The target is a STAS/SEC14 domain-containing protein from Bacteroidota, and the chain shown may be only one domain of it. The binder is a 65-residue minibinder.

Target sequence: MKNNLLYKIKKDSKGDYLYIKSDDIITLESKINLLESFKNNKALPRNLRIFDSAGSSKLSFTLSGVRELMKKATEVTEEFDSIKYAIILNTALYVAYVIFAETITANSKFSIKVFSTLKAAKIWLEK

Starting binder sequence: DDEEALDVFAELLDEISKENFSNPVQQYEAIKEILKKNSPKIYKRFVQTLEDNDPFRDEDFDEDE

Modelled complex:
Amino acid sequence: MKNNLLYKIKKDSKGDYLYIKSDDIITLESKINLLESFKNNKALPRNLRIFDSAGSSKLSFTLSGVRELMKKATEVTEEFDSIKYAIILNTALYVAYVIFAETITANSKFSIKVFSTLKAAKIWLEK
Amino acid sequence: DDEEALDVFAELLDEISKENFSNPVQQYEAIKEILKKNSPKIYKRFVQTLEDNDPFRDEDFDEDE
């Protein structure tokens, strides 16, 4: 069964990165499934960089779901040297959710950062 | 302490998530007030992300021009 809708592989000056165009409604299940797809995936770079274009998408879960996602992300990142996850959001509540996620993962190999513009996200991912 | 501040922050965000905002400015202002009162560090990051739109412009290569 083909499952190429999770992400596309794109290139920039630093190599490969994953591009995600998030759906209008983002479920906890969809982000758990994304993280699960990284497990045991030797084709992915060990310094994984992710650009998630969510924009005005709605998150259908609460902050407890964000805690669960960050726990899963930290666990999955043990297989990697690092994961950088840039997410573009322009809804104030969901920006606040991701800033909460930034705070609780501050000392892990999994780095997440929220941006409101594509340019800012790309600059961070290329650093 | 910082952990108590994070718990208060999480509780307040959960309350806002239950409201049906049709006006994104109203949601933004409500969250901004909560953060300003409860978590100055997170408040600064929140405002920088949403009001500045390009948080690296003054600190990155755009200033090198």

The effect of every substitution described here is inferred from computed models of the complex; structures and outcomes alike are predictions, not measurements.

Trial 1 makes two substitutions in the starting design, Gln27Trp in helix 2 and Asp60Asn in the C-terminal loop. Predicted affinity decreases, and the parent stays as it was. In the parent, the side chain of binder Gln27 hydrogen-bonds to the backbone of the target's Leu93 and rests against that residue, while binder Asp60 forms a salt bridge with the target's Lys127. Trp27 only grazes Leu93, and Asn60 makes no steady contact. The binder also shifts its pose, bringing its Phe61 against the target's Leu118. A likely reason for the decline is the loss of polar contacts at both positions, though the pair cannot be separated here.

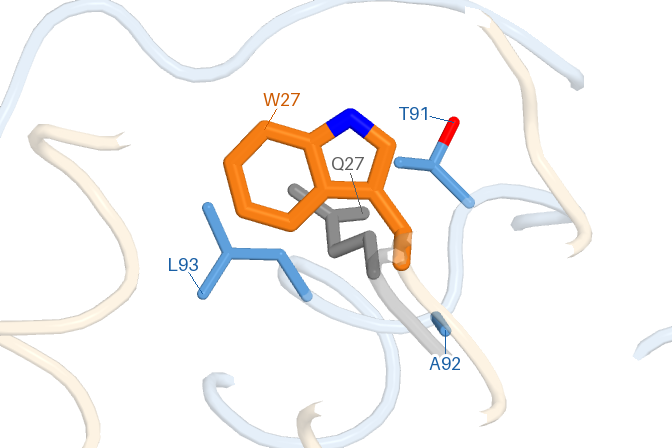
Close-up of Gln27Trp with the target's Thr91, Ala92 and Leu93; the old side chain is gray, the new one orange and the target's residues blue. Only one of the repeated predictions is pictured each time, with dashes for its possible hydrogen bonds; only those that persist from model to model count as bonds in the text.

Trial 2 tests a single substitution in helix 1, Asp7Asn. The modelled interface neither improves nor deteriorates noticeably, so the parent is kept. Binder Asp7 forms a salt bridge with the target's Arg67; Asn7 has no charge but still hydrogen-bonds to the same arginine. The remaining hydrogen bond may be enough to make up for the lost charge pairing.

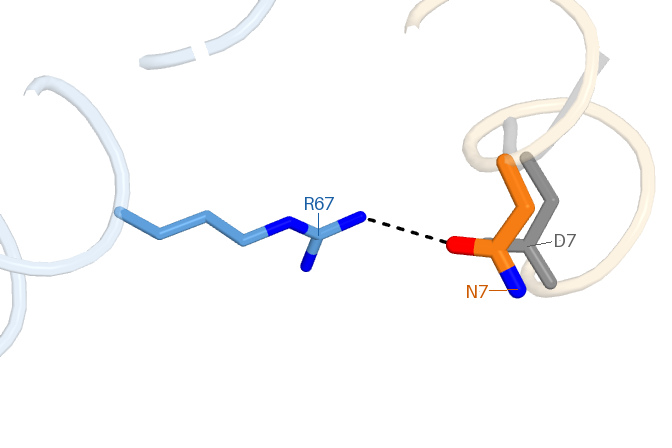
Close-up of Asp7Asn beside the target's Arg67.

Trial 3 combines Ala10Tyr in helix 1, Gln27Trp in helix 2, Asn53Thr in helix 3 and Phe56Asn in the loop after it. Together they are expected to reduce affinity, and none is carried forward. In the parent, binder Ala10 lies against the target's Phe100, Gln27 holds Leu93 as before, Asn53 hydrogen-bonds to the target's Ser116, and Phe56 sits on the target's Ile123. The model does not place the new complex with confidence, so its contacts cannot be read. One plausible factor is the exchange of aromatic Phe56 for a polar residue beside a greasy isoleucine, but four changes at once leave the cause open.

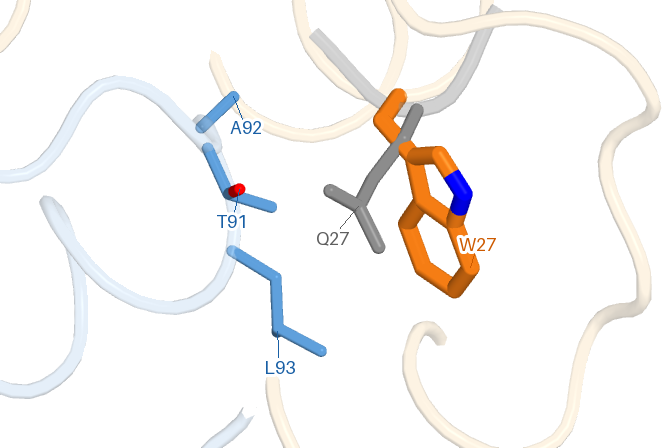
Close-up of Gln27Trp with the target's Thr91, Ala92 and Leu93.

Trial 4 returns to position 53 alone, near the end of helix 3, with Asn53Gln. Predicted affinity is essentially unchanged, and the parent stands. The longer Gln53 keeps a hydrogen bond to the target's Ser116, adds side-chain hydrogen bonds to the backbone of Ser116 and Thr117, and touches the target's Phe115 and Ala120. Meanwhile, binder Gln27 loses its packing against Leu93. That loss may offset the gains, which is a useful reminder that more contacts need not mean a better prediction.

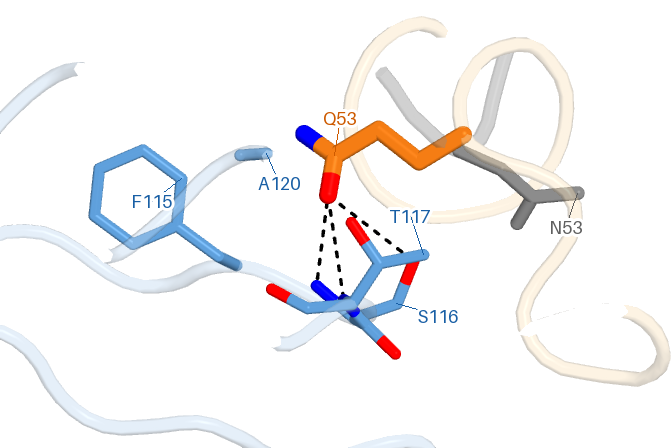
Close-up of Asn53Gln with the target's Phe115, Ser116, Thr117 and Ala120.

Trial 5 pairs Ile31Glu in helix 2 with Phe61Lys in the C-terminal loop. The modelled interface deteriorates severely, and the parent is retained. Binder Ile31 sits against the target's Ala92 and Leu93, whereas Phe61 has no steady target contact to lose. The new complex is not confidently placed. The probable reason is that a charged glutamate is poorly suited to a nonpolar patch, although Phe61Lys was changed alongside it.

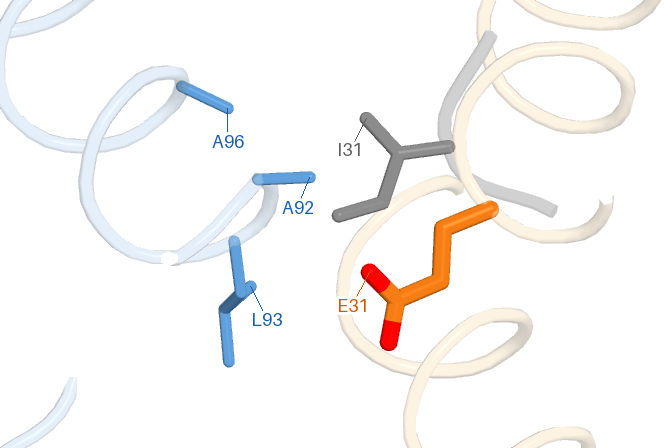
Close-up of Ile31Glu with the target's Ala92, Leu93 and Ala96.

Trial 6 changes position 61 by itself, Phe61Gln. No real change in affinity is predicted, and the parent remains. Neither the phenylalanine nor the glutamine makes steady contact with the target, which would explain why this swap from aromatic to polar matters so little.

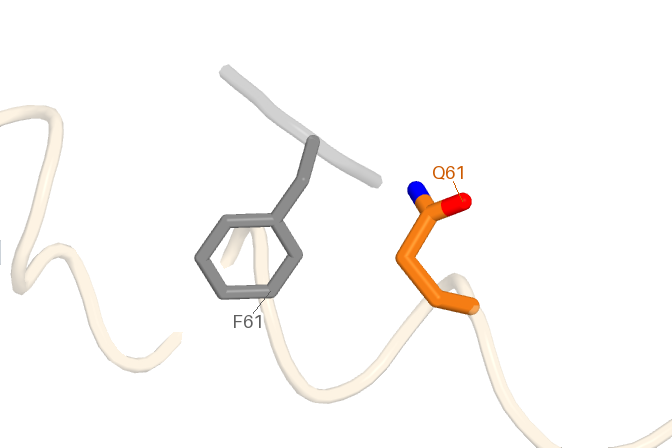
Close-up of Phe61Gln, with the old binder laid onto the new pose and no target residue close enough to be drawn.

Trial 7 brings together Asp2Glu near the N-terminus, Ile42Met and Thr49Val in helix 3, and Pro55Glu in the following loop. Predicted affinity increases, and all four substitutions pass into the new parent. Met42 settles against the target's Ile99, which Ile42 only brushed. Val49 keeps its neighbours Val95, Val114 and Phe115 on the target, adds Ser116, and retains the hydrogen bond from its own backbone to Ser116. Residues 2 and 55 make no steady contact after the change, and binder Gln27 no longer rests on Leu93. More nonpolar surface at positions 42 and 49 probably helps, but the trial does not divide the credit.

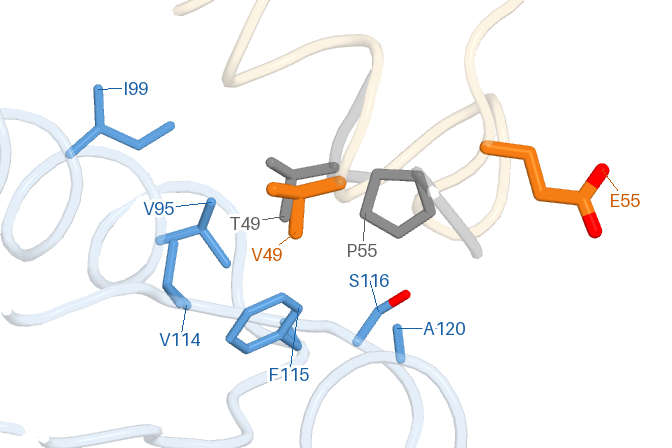
Close-up of Thr49Val and Pro55Glu with the target's Val95, Ile99, Val114, Phe115, Ser116 and Ala120.

Trial 8 makes two substitutions in helix 3, Arg45Tyr and Val49Trp. Affinity is expected to fall sharply, and the parent is unchanged. Binder Arg45 does several jobs: it forms a salt bridge with the target's Glu102, its side chain hydrogen-bonds to the backbone of Val114, and it lies along Ile99 and Lys113, despite sharing a positive charge with that lysine. Val49 has the contacts described in Trial 7. The variant is not modelled with confidence. Tyrosine cannot replace arginine's charge, and tryptophan is much bulkier than valine; either could be responsible.

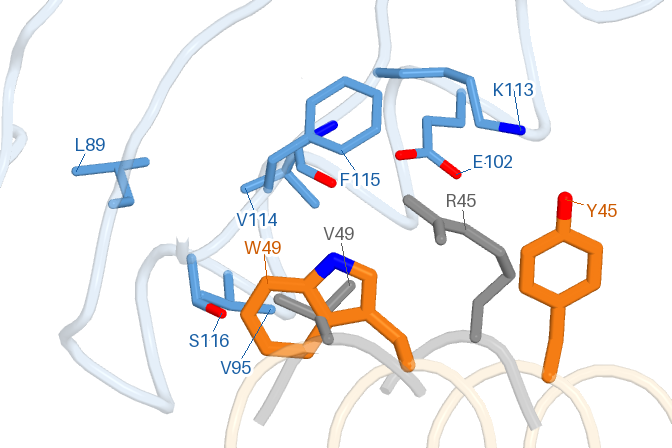
Close-up of Val49Trp and Arg45Tyr, with the variant laid onto the earlier design's pose, showing the target's Leu89, Val95, Glu102, Lys113, Val114, Phe115 and Ser116.

Trial 9 substitutes Tyr28Met and Ile31Tyr in helix 2, and Phe46Ile and Asn53Ser in helix 3. The modelled interface deteriorates, so the parent holds. Met28 still covers the target's Ala92, but Tyr31 loses steady contact with Ala92 and Leu93. Ile46 keeps the target's Ala96 and Ile99 while giving up Ala92 and Val95. Ser53 gains a hydrogen bond from its backbone to Ser116. The pose shifts, and binder Asp7 loses its salt bridge with Arg67. Reduced nonpolar contact at positions 31 and 46 is a reasonable explanation, not an isolated one.

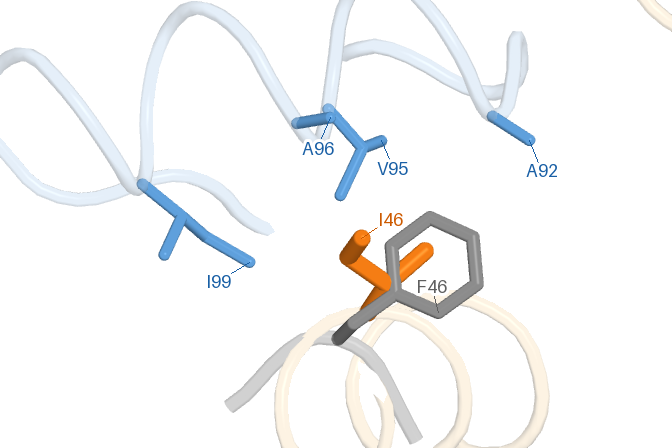
Close-up of Phe46Ile with the target's Ala92, Val95, Ala96 and Ile99.

Trial 10 places two substitutions in helix 1, Ala10Gln and Ile16Phe. Predicted affinity stays about level, and the parent is kept. Gln10 retains the contacts of Ala10 with the target's Leu63 and Phe100 and adds a hydrogen bond to Arg67. Phe16 rests on Leu93, which Ile16 hardly reached. Binder Leu13, however, trades Ala96 for Leu93. The new contacts bring no predicted benefit, perhaps because of that rearrangement.

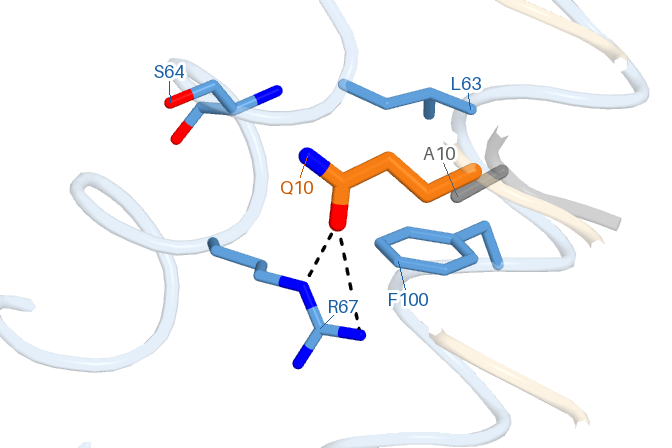
Close-up of Ala10Gln with the target's Leu63, Ser64, Arg67 and Phe100.

Trial 11 is a single loop substitution, Asp54Glu. The modelled interface is practically unaltered, and the parent stays. Asp54 touches the target's Ala120, while Glu54 touches Thr117 instead. The charge is the same and one modest contact replaces another, which fits the flat result.

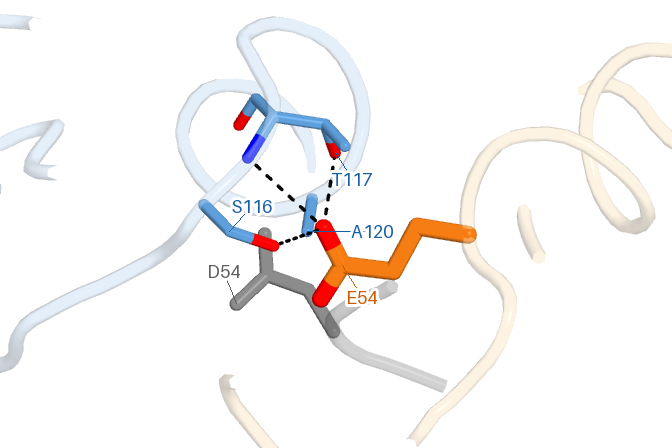
Close-up of Asp54Glu, with the old binder laid onto the new pose, showing the target's Ser116, Thr117 and Ala120.

Trial 12 examines the middle of helix 3 with Phe46Lys alone. Affinity is predicted to drop steeply, and the parent is retained. Binder Phe46 lies among the target's Ala92, Val95, Ala96 and Ile99, all nonpolar. With lysine there, the model finds no reliable placement. A positive charge presumably fits badly in such surroundings, and because nothing else changed, the loss belongs to this substitution.

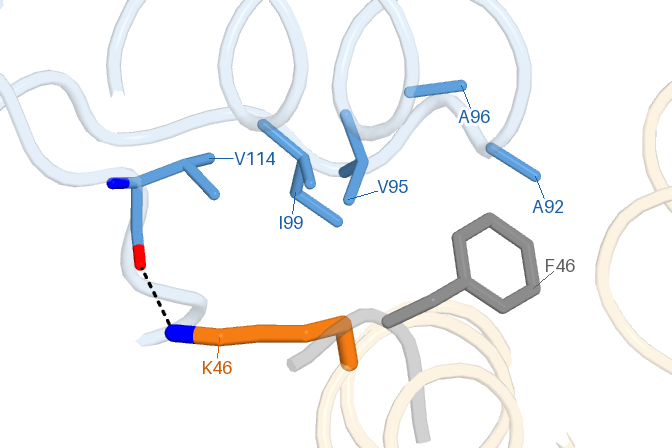
Close-up of Phe46Lys with the target's Ala92, Val95, Ala96, Ile99 and Val114.

Trial 13 joins Asp7Glu and Asp14Glu in helix 1 with Gln27Ala in helix 2 and Phe46Ser in helix 3. The modelled interface is much worse, and the parent does not change. Asp7 has its salt bridge with Arg67 to lose, Asp14 and Gln27 have only marginal contacts, and Phe46 has its four nonpolar neighbours. The new pose is again uncertain. Small, polar serine in place of phenylalanine is the likeliest source of trouble, given Trial 12, but the set does not prove it.

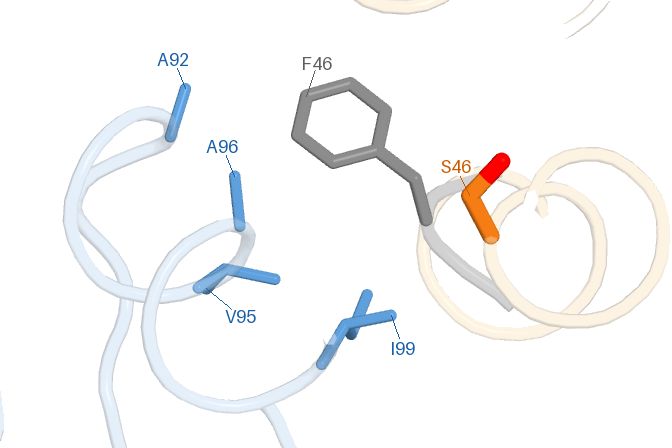
Close-up of Phe46Ser, with the variant laid onto the earlier design's pose, showing the target's Ala92, Val95, Ala96 and Ile99.

Trial 14 makes one substitution in helix 1, Phe9Met. It is expected to enhance affinity, and Met9 joins the parent. The contacts at the site itself do not explain this: Phe9 rests on the target's Phe100, whereas Met9 shows no steady contact. Elsewhere, binder Met42 now reaches Phe100 and Asp54 touches Ser116. The benefit may come through such neighbouring adjustments.

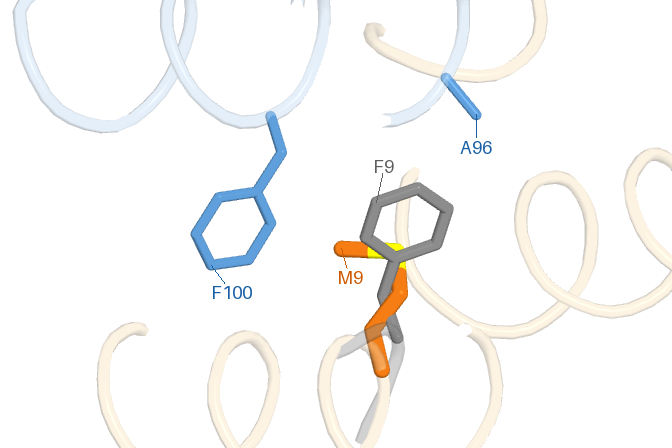
Close-up of Phe9Met with the target's Ala96 and Phe100.

Trial 15 combines Leu6Met in helix 1 with Leu35Phe in helix 2. Predicted affinity increases, and both substitutions enter the parent. Met6 keeps the target's Phe100 and adds Thr103. Phe35 meets Ala96 and Phe100, where Leu35 had no steady contact, and binder Leu13 also gains Phe100. Binder Asp14 loses its contacts with the target's Thr62, Leu63 and Tyr97. Added nonpolar and aromatic contact around Phe100 probably outweighs those losses, with the two contributions unresolved.

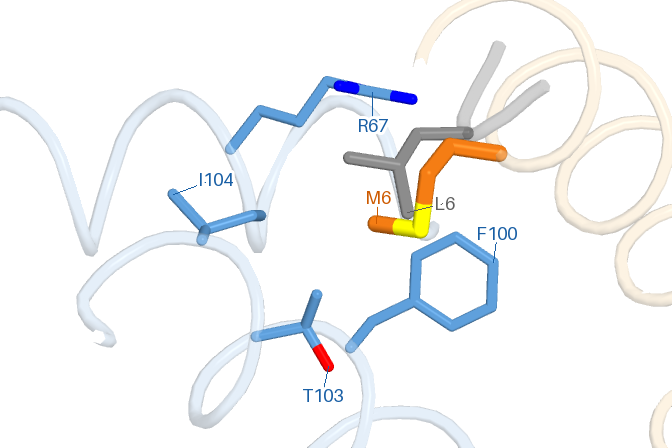
Close-up of Leu6Met with the target's Arg67, Phe100, Thr103 and Ile104.

Trial 16 introduces Leu13Ala in helix 1, Phe35Tyr in helix 2, Met42Val in helix 3 and Glu55Gln in the loop. The modelled interface deteriorates greatly, and the parent is left intact. Ala13 loses all of Leu13's contacts with the target's Leu63, Ala96 and Phe100. Tyr35 keeps Ala96 and gains a side-chain hydrogen bond to its backbone, but leaves Phe100. Val42 exchanges Ile99 and Phe100 for Thr103, and residue 55 has no steady contact either way. The shrinking of nonpolar side chains at 13 and 42 is a likely contributor, though the shares are unknown.

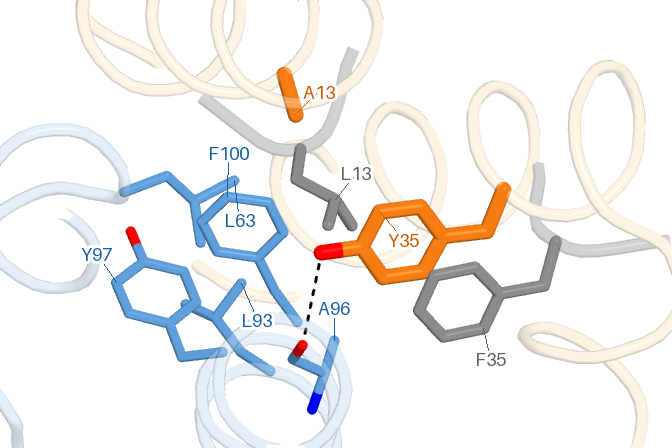
Close-up of Phe35Tyr and Leu13Ala with the target's Leu63, Leu93, Ala96, Tyr97 and Phe100.

The best design is therefore the parent that emerged from Trial 15. It carries Asp2Glu, Leu6Met, Phe9Met, Leu35Phe, Ile42Met, Thr49Val and Pro55Glu, and its predicted affinity is far better than that of the starting design.

Best binder sequence: DEEEAMDVMAELLDEISKENFSNPVQQYEAIKEIFKKNSPKMYKRFVQVLEDNDEFRDEDFDEDE

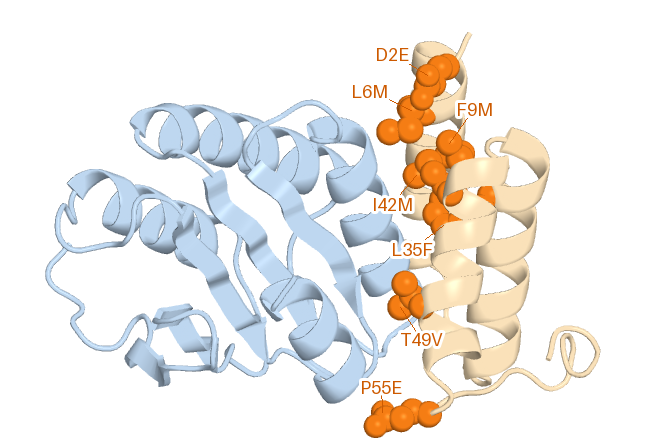
The whole complex of the best design, with the target pale blue, the binder pale orange and the side chains that differ from the start shown as orange spheres.

What the predictions favor is a binder that offers this target a broad nonpolar face from three helices. At its center, binder position 46 wants phenylalanine against the target's Ala92, Val95, Ala96 and Ile99; lysine alone is predicted to be very damaging, and the sets containing serine or isoleucine also fare worse. Around the target's Phe100, the best model uses methionine at 6, 9 and 42, leucine at 13 and phenylalanine at 35. Only the methionine at 9 is supported by a trial of its own. Ile31 suits Ala92 and Leu93, and both sets that replace it, with glutamate or tyrosine, do worse. Valine at 49 fits beside Val95, Val114 and Phe115, while tryptophan appears only in a set that fails badly.

Charge is favored where it has a partner: Arg45 pairs with the target's Glu102, and Asp7 with Arg67, although asparagine serves about as well at 7. Edge positions are more forgiving, since Asn53Gln, Asp54Glu and Phe61Gln change little. Gln27 is best left alone, with doubt, because every set that alters it does worse, but always in company. The main things to avoid are charge in the nonpolar center, and the assumption that an extra hydrogen bond will by itself improve the prediction.